Reshaping a minibinder against a TlpA family disulfide reductase

The surface this binder covered was a patch of loops, flanked by helix and strand, on a TlpA family protein disulfide reductase from Myxococcales. It offered exposed aromatic and other nonpolar side chains, with polar and charged groups around them.

Target sequence: MLRRRSLLHLATLLVLACGPSGGSTGPADGAGDAGGLDISLPNVDGELVTPTAESDQDVFVLAFWATWCQPCQQELTKMSGMYATRKERGLQIFAVSIDGPDTAAQVPTWVEREGYPFPVLLDRETQVLTRYNPRGDIPYYVVLDARGRVLKDHQGYMSGDMEELEAYLDSVLPSGS

Starting binder, 68 residues: MDELRREMEEYFRQLLEQGGDKTLTEMRAYMQQLYVDHGGSSEEDRRRFYEILDRLAERYEEFKRRRQ

In silico complex, binder last:
């Protein structure tokens, strides 16, 4: 009659040492600090989101828009197609609204109606946008790697722009097969 | 391009007549849509568009400062 089972399940110490690898520069800005993915913005439900906590992806796009920006909405429609076919290859997109107090309440309804397949964040004071684009103009997008380094940015929405972005994403994303 | 310039300037005139109720960013986004609607795609057209837009943006900022 052998009933000798010691359950030795010591809870693994879960110290996630995914801290910054080696000396971080000062807070706000530093050489080599892209600043992109160290943001915290509310989503449409008011929950704070940090892009890297929401997704473990290789390439991130921040697309800045507003409910009153028609060319931005055309851009997001094209990006929805890109995301649908590249999400499994390590692409994440965040649509970052700059709608201010007068229009921010429209954002949730707009997102529900349009059915954007990526998360939507609110940058109501345009603090994140002006970090990358001091003019504060939209449409604007920035492409970052998982460490928050800027790989590419672009201002405006013109013929050929989304094809150029699509080709660029294909060049930096892992091959799907 | 002369047609796009005229539309941009007409929109700008109307914006001022309405008291400048749009933000600078809203104005720029609308003018970007005018550019999209005209189908401009050459580097020359893009450069000309932004030259016009930047001049109108400076005038709009001046207009708003005087009214503040």
């Amino acid at each position: 009659m052998l009933r000798r089972r010691s359950l030795l399940h010591l809870a693994t110490l879960l110290v996630l040492a995914c801290g910054p690898s080696g000396g971080s520069t000062g807070p706000a800005d530093g050489a080599g600090d892209a600043g992109g993915l160290d943001i915290s913005l509310p989503n449409v439900d008011g929950e704070l989101v940090t892009p890297t906590a929401e997704s473990d992806q290789d390439v991130f796009v921040l697309a800045f828009w507003a409910t009153w920006c028609q060319p931005c909405q055309q851009e997001l429609t094209k990006m929805s197609g890109m995301y649908a076919t590249r999400k499994e290859r390590g692409l994440q997109i965040f649509a970052v609204s700059i709608d201010g107090p007068d229009t921010a309440a429209q954002v949730p309804t707009w997102v529900e109606r349009e059915g954007y397949p990526f998360p939507v964040l609110l940058d109501r004071e345009t603090q994140v946008l002006t970090r990358y684009n001091p003019r504060g103009d939209i449409p604007y997008y920035v492409v970052l790697d998982a460490r928050g380094r800027v790989l590419k940015d672009h201002q405006g929405y013109m013929s050929g722009d989304m094809e150029e972005l699509e080709a660029y994403l294909d060049s930096v994303l892992p091959s799907g097969s | 391009m002369d047609e796009l310039r005229r539309e941009m300037e007409e929109y700008f005139r109307q914006l001022l007549e309405q008291g400048g109720d749009k933000t600078l960013t809203e104005m720029r986004a609308y003018m970007q849509q005018l550019y999209v609607d005209h189908g401009g795609s050459s580097e020359e057209d893009r450069r000309r568009f932004y030259e016009i837009l930047d001049r109108l943006a400076e005038r709009y900022e001046e207009f708003k400062r005087r009214r503040q």

All structures here were computed, and every change in binding reflects a prediction about the interface, not a measurement. Each step was made on the working design, meaning the best one so far, and compared with it.

Carrying Gln32 to Phe, the binder was predicted to bind far worse than the starting design. Gln32, in the binder's second helix, had rested on the target's Pro71 and hydrogen bonded to the backbone of its Tyr157. With Phe, no reliable complex emerged. A rigid ring was probably too bulky for that spot.

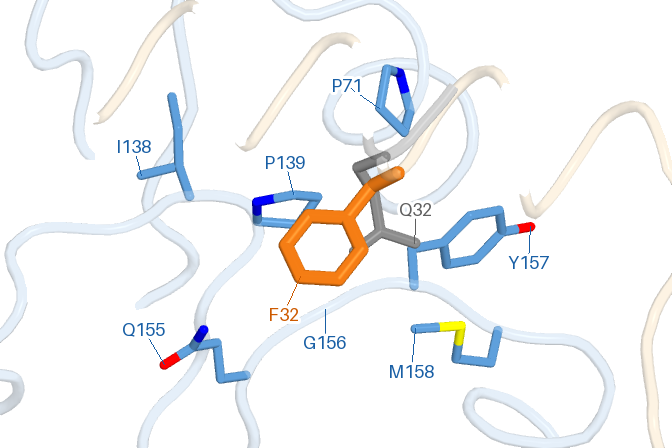
Gln32 to Phe near the target's Pro71 and Tyr157, with the old side chain gray, the new one orange and target residues blue. Dashes in these pictures mark polar contacts in a single prediction; the text follows the consensus of the predictions, so the two can differ.

Upon mutating Gln33 to Lys, the modelled complex formed far less readily. This second-helix glutamine had lain against the target's Gln70 and Pro71 and hydrogen bonded to its Gln74, whereas the variant found no convincing placement. Lysine is charged and can only donate hydrogen bonds, so it may have been a poor substitute for the amide.

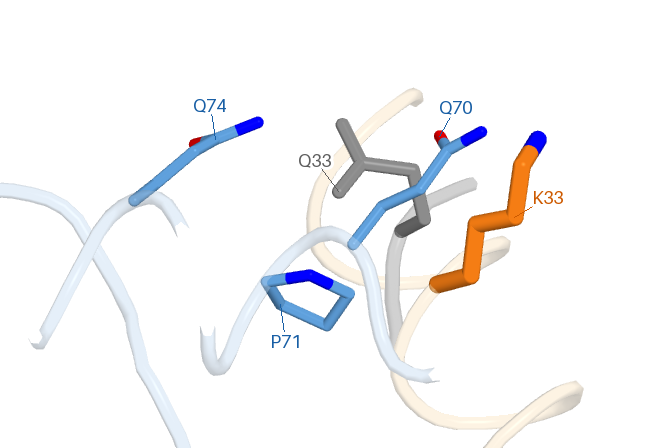
Gln33 to Lys beside the target's Gln70, Pro71 and Gln74.

The way I read the prediction, Arg46 to Leu was a large loss for binding. Arg46, in the third helix, had leaned on the target's Met158, and without it the docking became uncertain. Leucine can suit a methionine neighbor, so I suspect it lacked arginine's reach or polar tip.

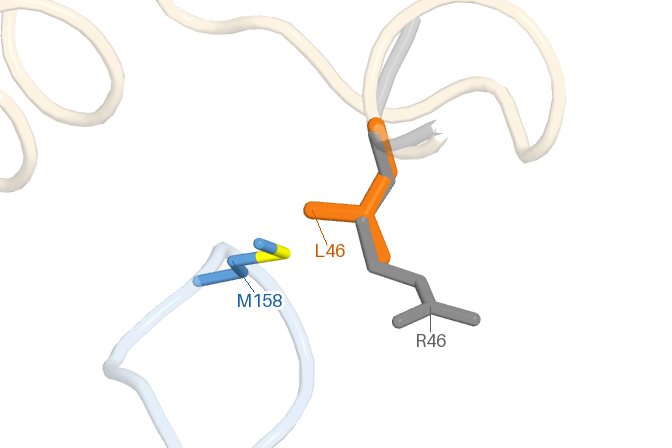
Arg46 to Leu near the target's Met158, with the variant overlaid on the earlier pose.

With Thr25 to Leu included, the binder was expected to outbind the working design. Both residues sat against the target's Trp68 from the second helix, but the larger, fully nonpolar leucine plausibly covered the indole ring better. This mutation was kept.

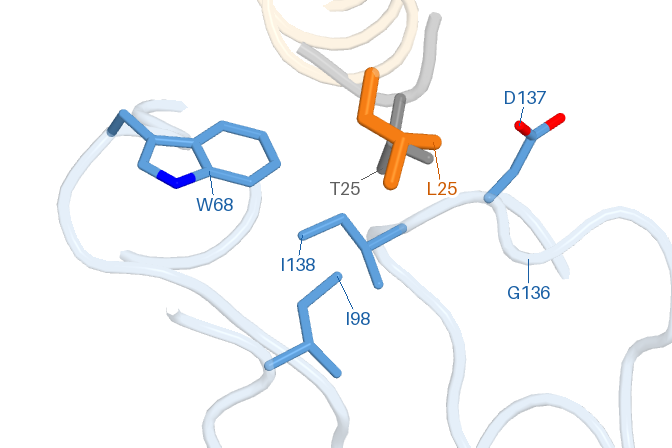
Thr25 to Leu near the target's Trp68 and Asp137.

In a repeat of Gln32 to Phe, now alongside Leu25, predicted binding fell far below that of the working design. Again the contacts with the target's Pro71 and Tyr157 gave way to an unreliable model, so Leu25 had not made the ring tolerable.

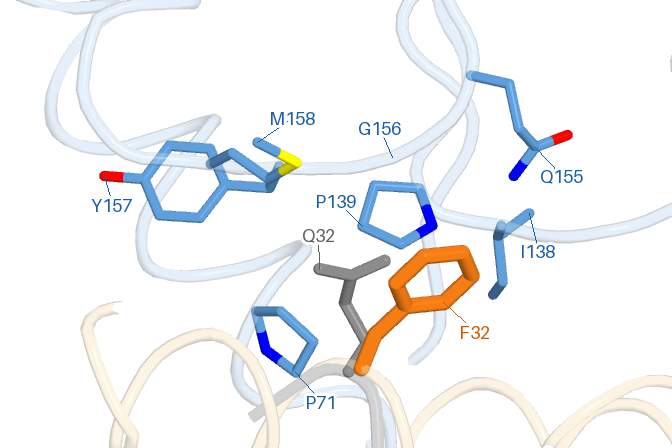
Gln32 to Phe among the target's Pro71, Gly156, Tyr157 and Met158.

The variant combining Gln33 to His and Asp54 to Gln was computed to be a much weaker binder than the working design. It replaced the amide that bonded to the target's Gln74, along with the third-helix acid that formed a salt bridge to the target's Arg135. No dependable arrangement remained, and either mutation could have been responsible.

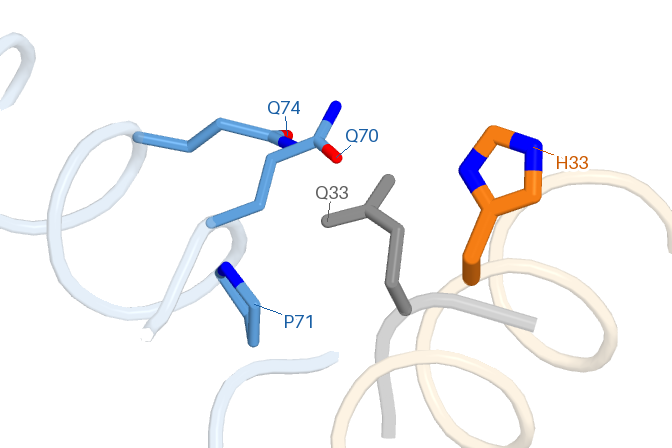
Gln33 to His by the target's Gln70, Pro71 and Gln74, superimposed on the earlier pose.

Carrying Glu26 to Gln and Gln32 to Met, the binder was predicted to bind better than the working design. Position 26 lost its charge but stayed on the target's Trp68. Met32 gave up the hydrogen bond to the target's Tyr157 backbone, kept touching Pro71 and also reached Met158. That bond was evidently dispensable here, and a flexible chain may have fitted where Phe could not. Both mutations were carried forward, with no way to divide the credit.

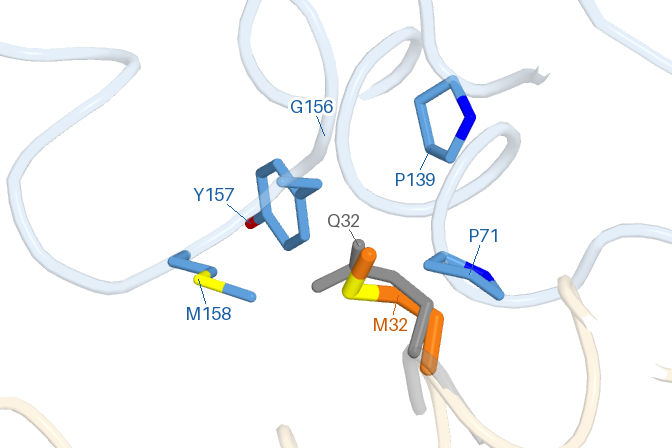
Gln32 to Met between the target's Pro71 and Met158.

Upon changing Ser42 to Thr, the complex was predicted to form about as readily as before. Neither residue at this binder loop position made lasting contact with the target, which probably explained the indifference. Ser42 stayed.

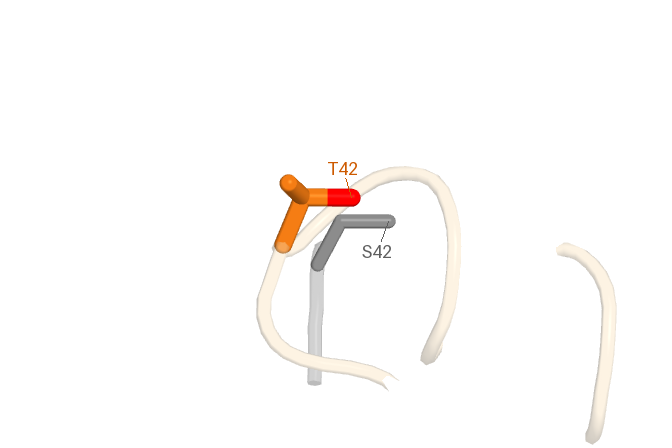
Ser42 to Thr, with no target residue near enough to show.

As I see it, pairing Gln33 to Asn with Arg46 to Lys was a major loss for predicted binding. Gln33 had still been bonded to the target's Gln74, and Arg46 by now formed a salt bridge with the target's Asp161 besides touching Met158. The variant could not be placed with confidence. Asn shortens the amide's reach, and Lys keeps the charge without the broad guanidinium group, so either conservative swap might have spoiled the geometry.

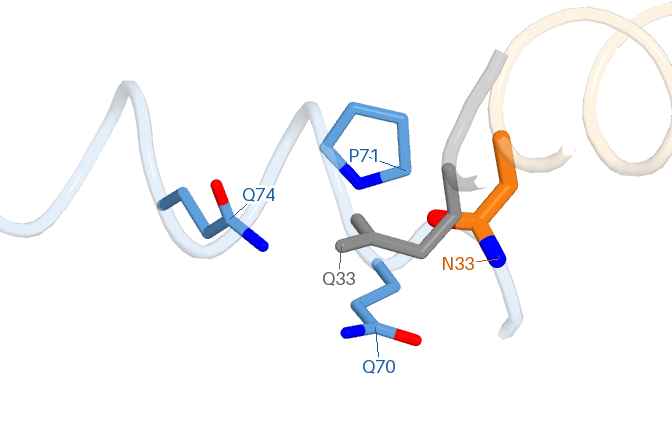
Gln33 to Asn facing the target's Gln70, Pro71 and Gln74.

As long as Tyr35 to Phe was included, the binder was expected to outdo the working design. This second-helix ring lay on the target's Met158 with or without its hydroxyl. Meanwhile, the binder's Met32 shifted from Met158 to the target's Gly156, and the binder's Tyr50 also left Met158. My inference is that a purely nonpolar ring suited the methionine better. Phe35 joined the working design.

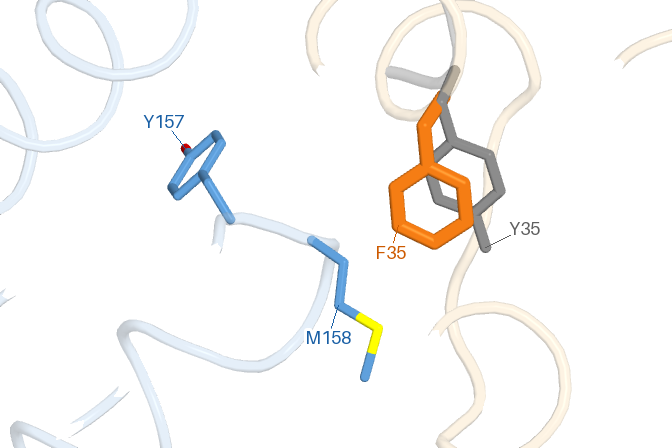
Tyr35 to Phe next to the target's Tyr157 and Met158.

The Gly40 to Phe variant outperformed the working design in modelled binding. Both residues at this loop position only grazed the target's Met158 and Ser159. The one new feature, the binder's Glu43 approaching the target's Asp161, should if anything have been repulsive. The contacts did not explain the gain, but Phe40 was retained.

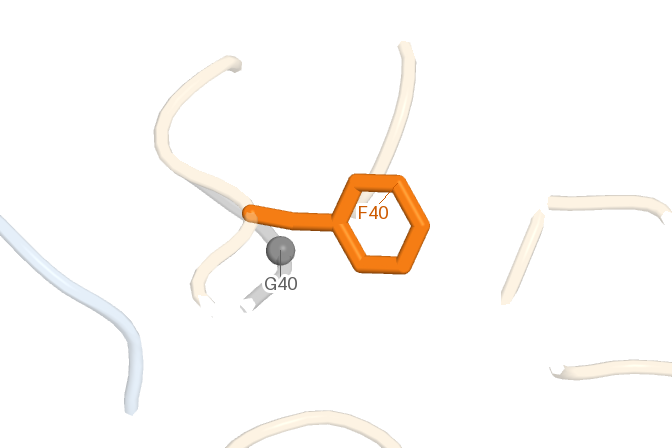
Gly40 to Phe, with no target residue within drawing range.

The Phe35 to Ile variant was a far weaker binder than the working design, by prediction. Ile still touched the target's Met158, but the binder's Arg46 and Tyr50 lost hydrogen bonds to the backbone and side-chain region of the target's Gln155, and its Glu43 moved away from Asp161. A short, branched residue may have failed to support the third helix as the flat ring had.

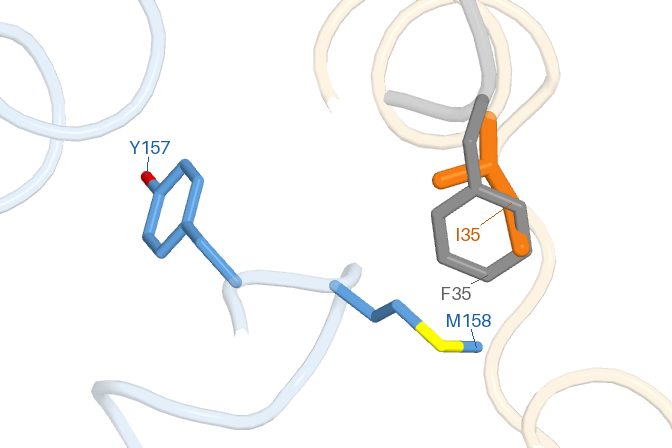
Phe35 to Ile beside the target's Tyr157 and Met158.

Carrying Phe35 to Tyr, a return to the original residue, the binder was predicted to bind far worse than the working design. Contact with the target's Met158 persisted, but the binder's Tyr50 lost its bond to the target's Gln155, and Glu43 again drew away from Asp161. This agreed with the earlier comparison and suggested that the hydroxyl disturbed the surrounding fit.

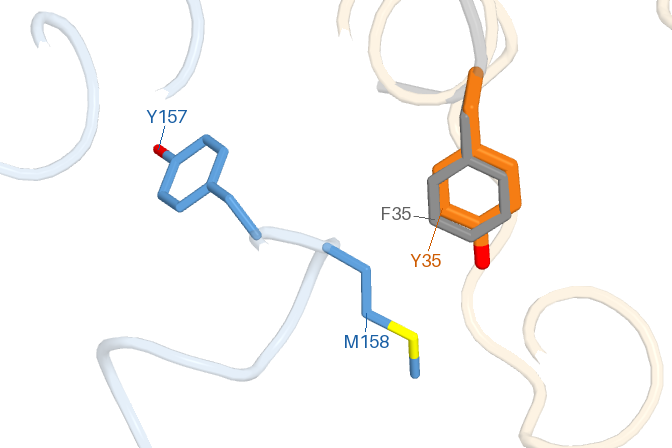
Phe35 to Tyr alongside the target's Tyr157 and Met158.

Upon replacing Ala29 with Tyr, the computed complex formed much less readily. The small second-helix alanine had nestled against the target's Trp68 and Cys69, while the tyrosine variant gave no credible docking. Most likely there was no room for a ring.

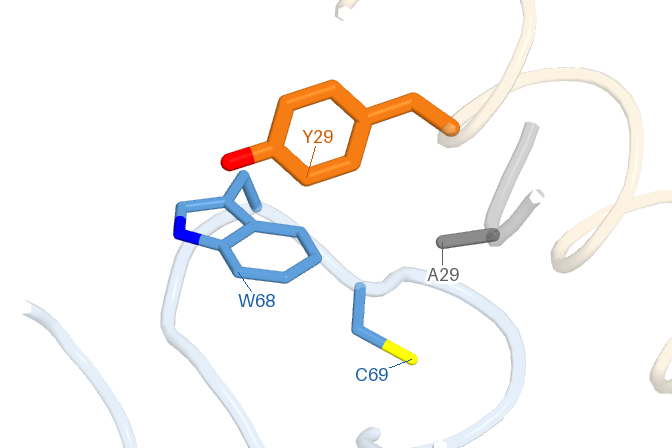
Ala29 to Tyr at the target's Trp68 and Cys69, with the variant overlaid on the earlier pose.

To my eye, Ser41 to Gln was a non-event for predicted binding. This binder loop serine had rested on the target's Ser159, whereas glutamine merely brushed Met158 and Ser159. That peripheral contact apparently mattered little, and Ser41 remained.

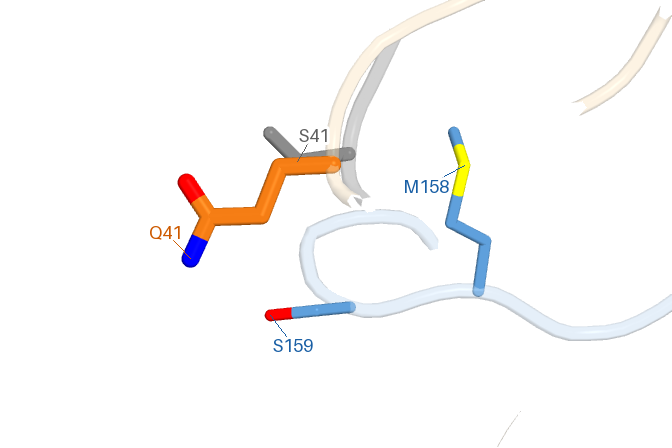
Ser41 to Gln near the target's Met158 and Ser159.

The best design overall carried Thr25 to Leu, Glu26 to Gln, Gln32 to Met, Tyr35 to Phe and Gly40 to Phe. It had a confidently modelled interface and was predicted to bind far better than the start.

Final binder: MDELRREMEEYFRQLLEQGGDKTLLQMRAYMMQLFVDHGFSSEEDRRRFYEILDRLAERYEEFKRRRQ

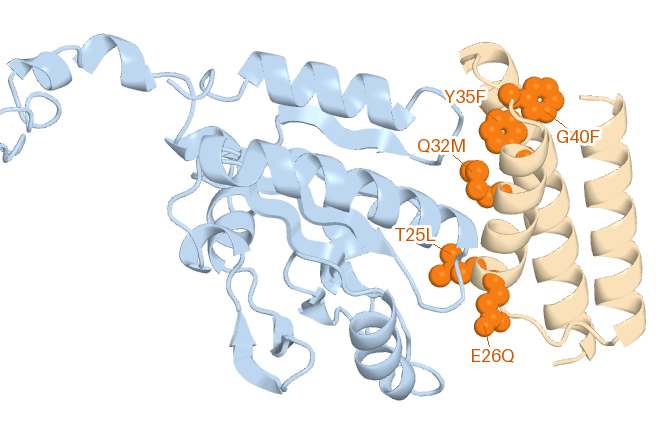
The whole final complex, with the target pale blue, the binder pale orange and the mutated side chains as orange spheres.

The predictions favored a closely fitted, largely nonpolar face on the binder's second helix: Leu25 on the target's Trp68, a small Ala29 against Trp68 and Cys69, Val36 on Tyr157, and Phe35 on Met158. They also favored a flexible Met32 by the target's Pro71 and Gly156, though it was only tested together with Gln26. Phe40 helped for unclear reasons, while the swaps at loop positions 41 and 42 made little difference.

Around that face, the models favored keeping the binder's Gln33 for the target's Gln74, and its Arg46 for the target's His154, Gln155, Met158 and Asp161. The binder's Tyr50 bonded to Gln155, and its Arg28 and Asp54 paired with the target's Asp137 and Arg135, though none of these three was tested alone. The predictions argued against aromatic bulk at binder positions 29 and 32, Tyr or Ile at 35, and replacing Gln33 or Arg46.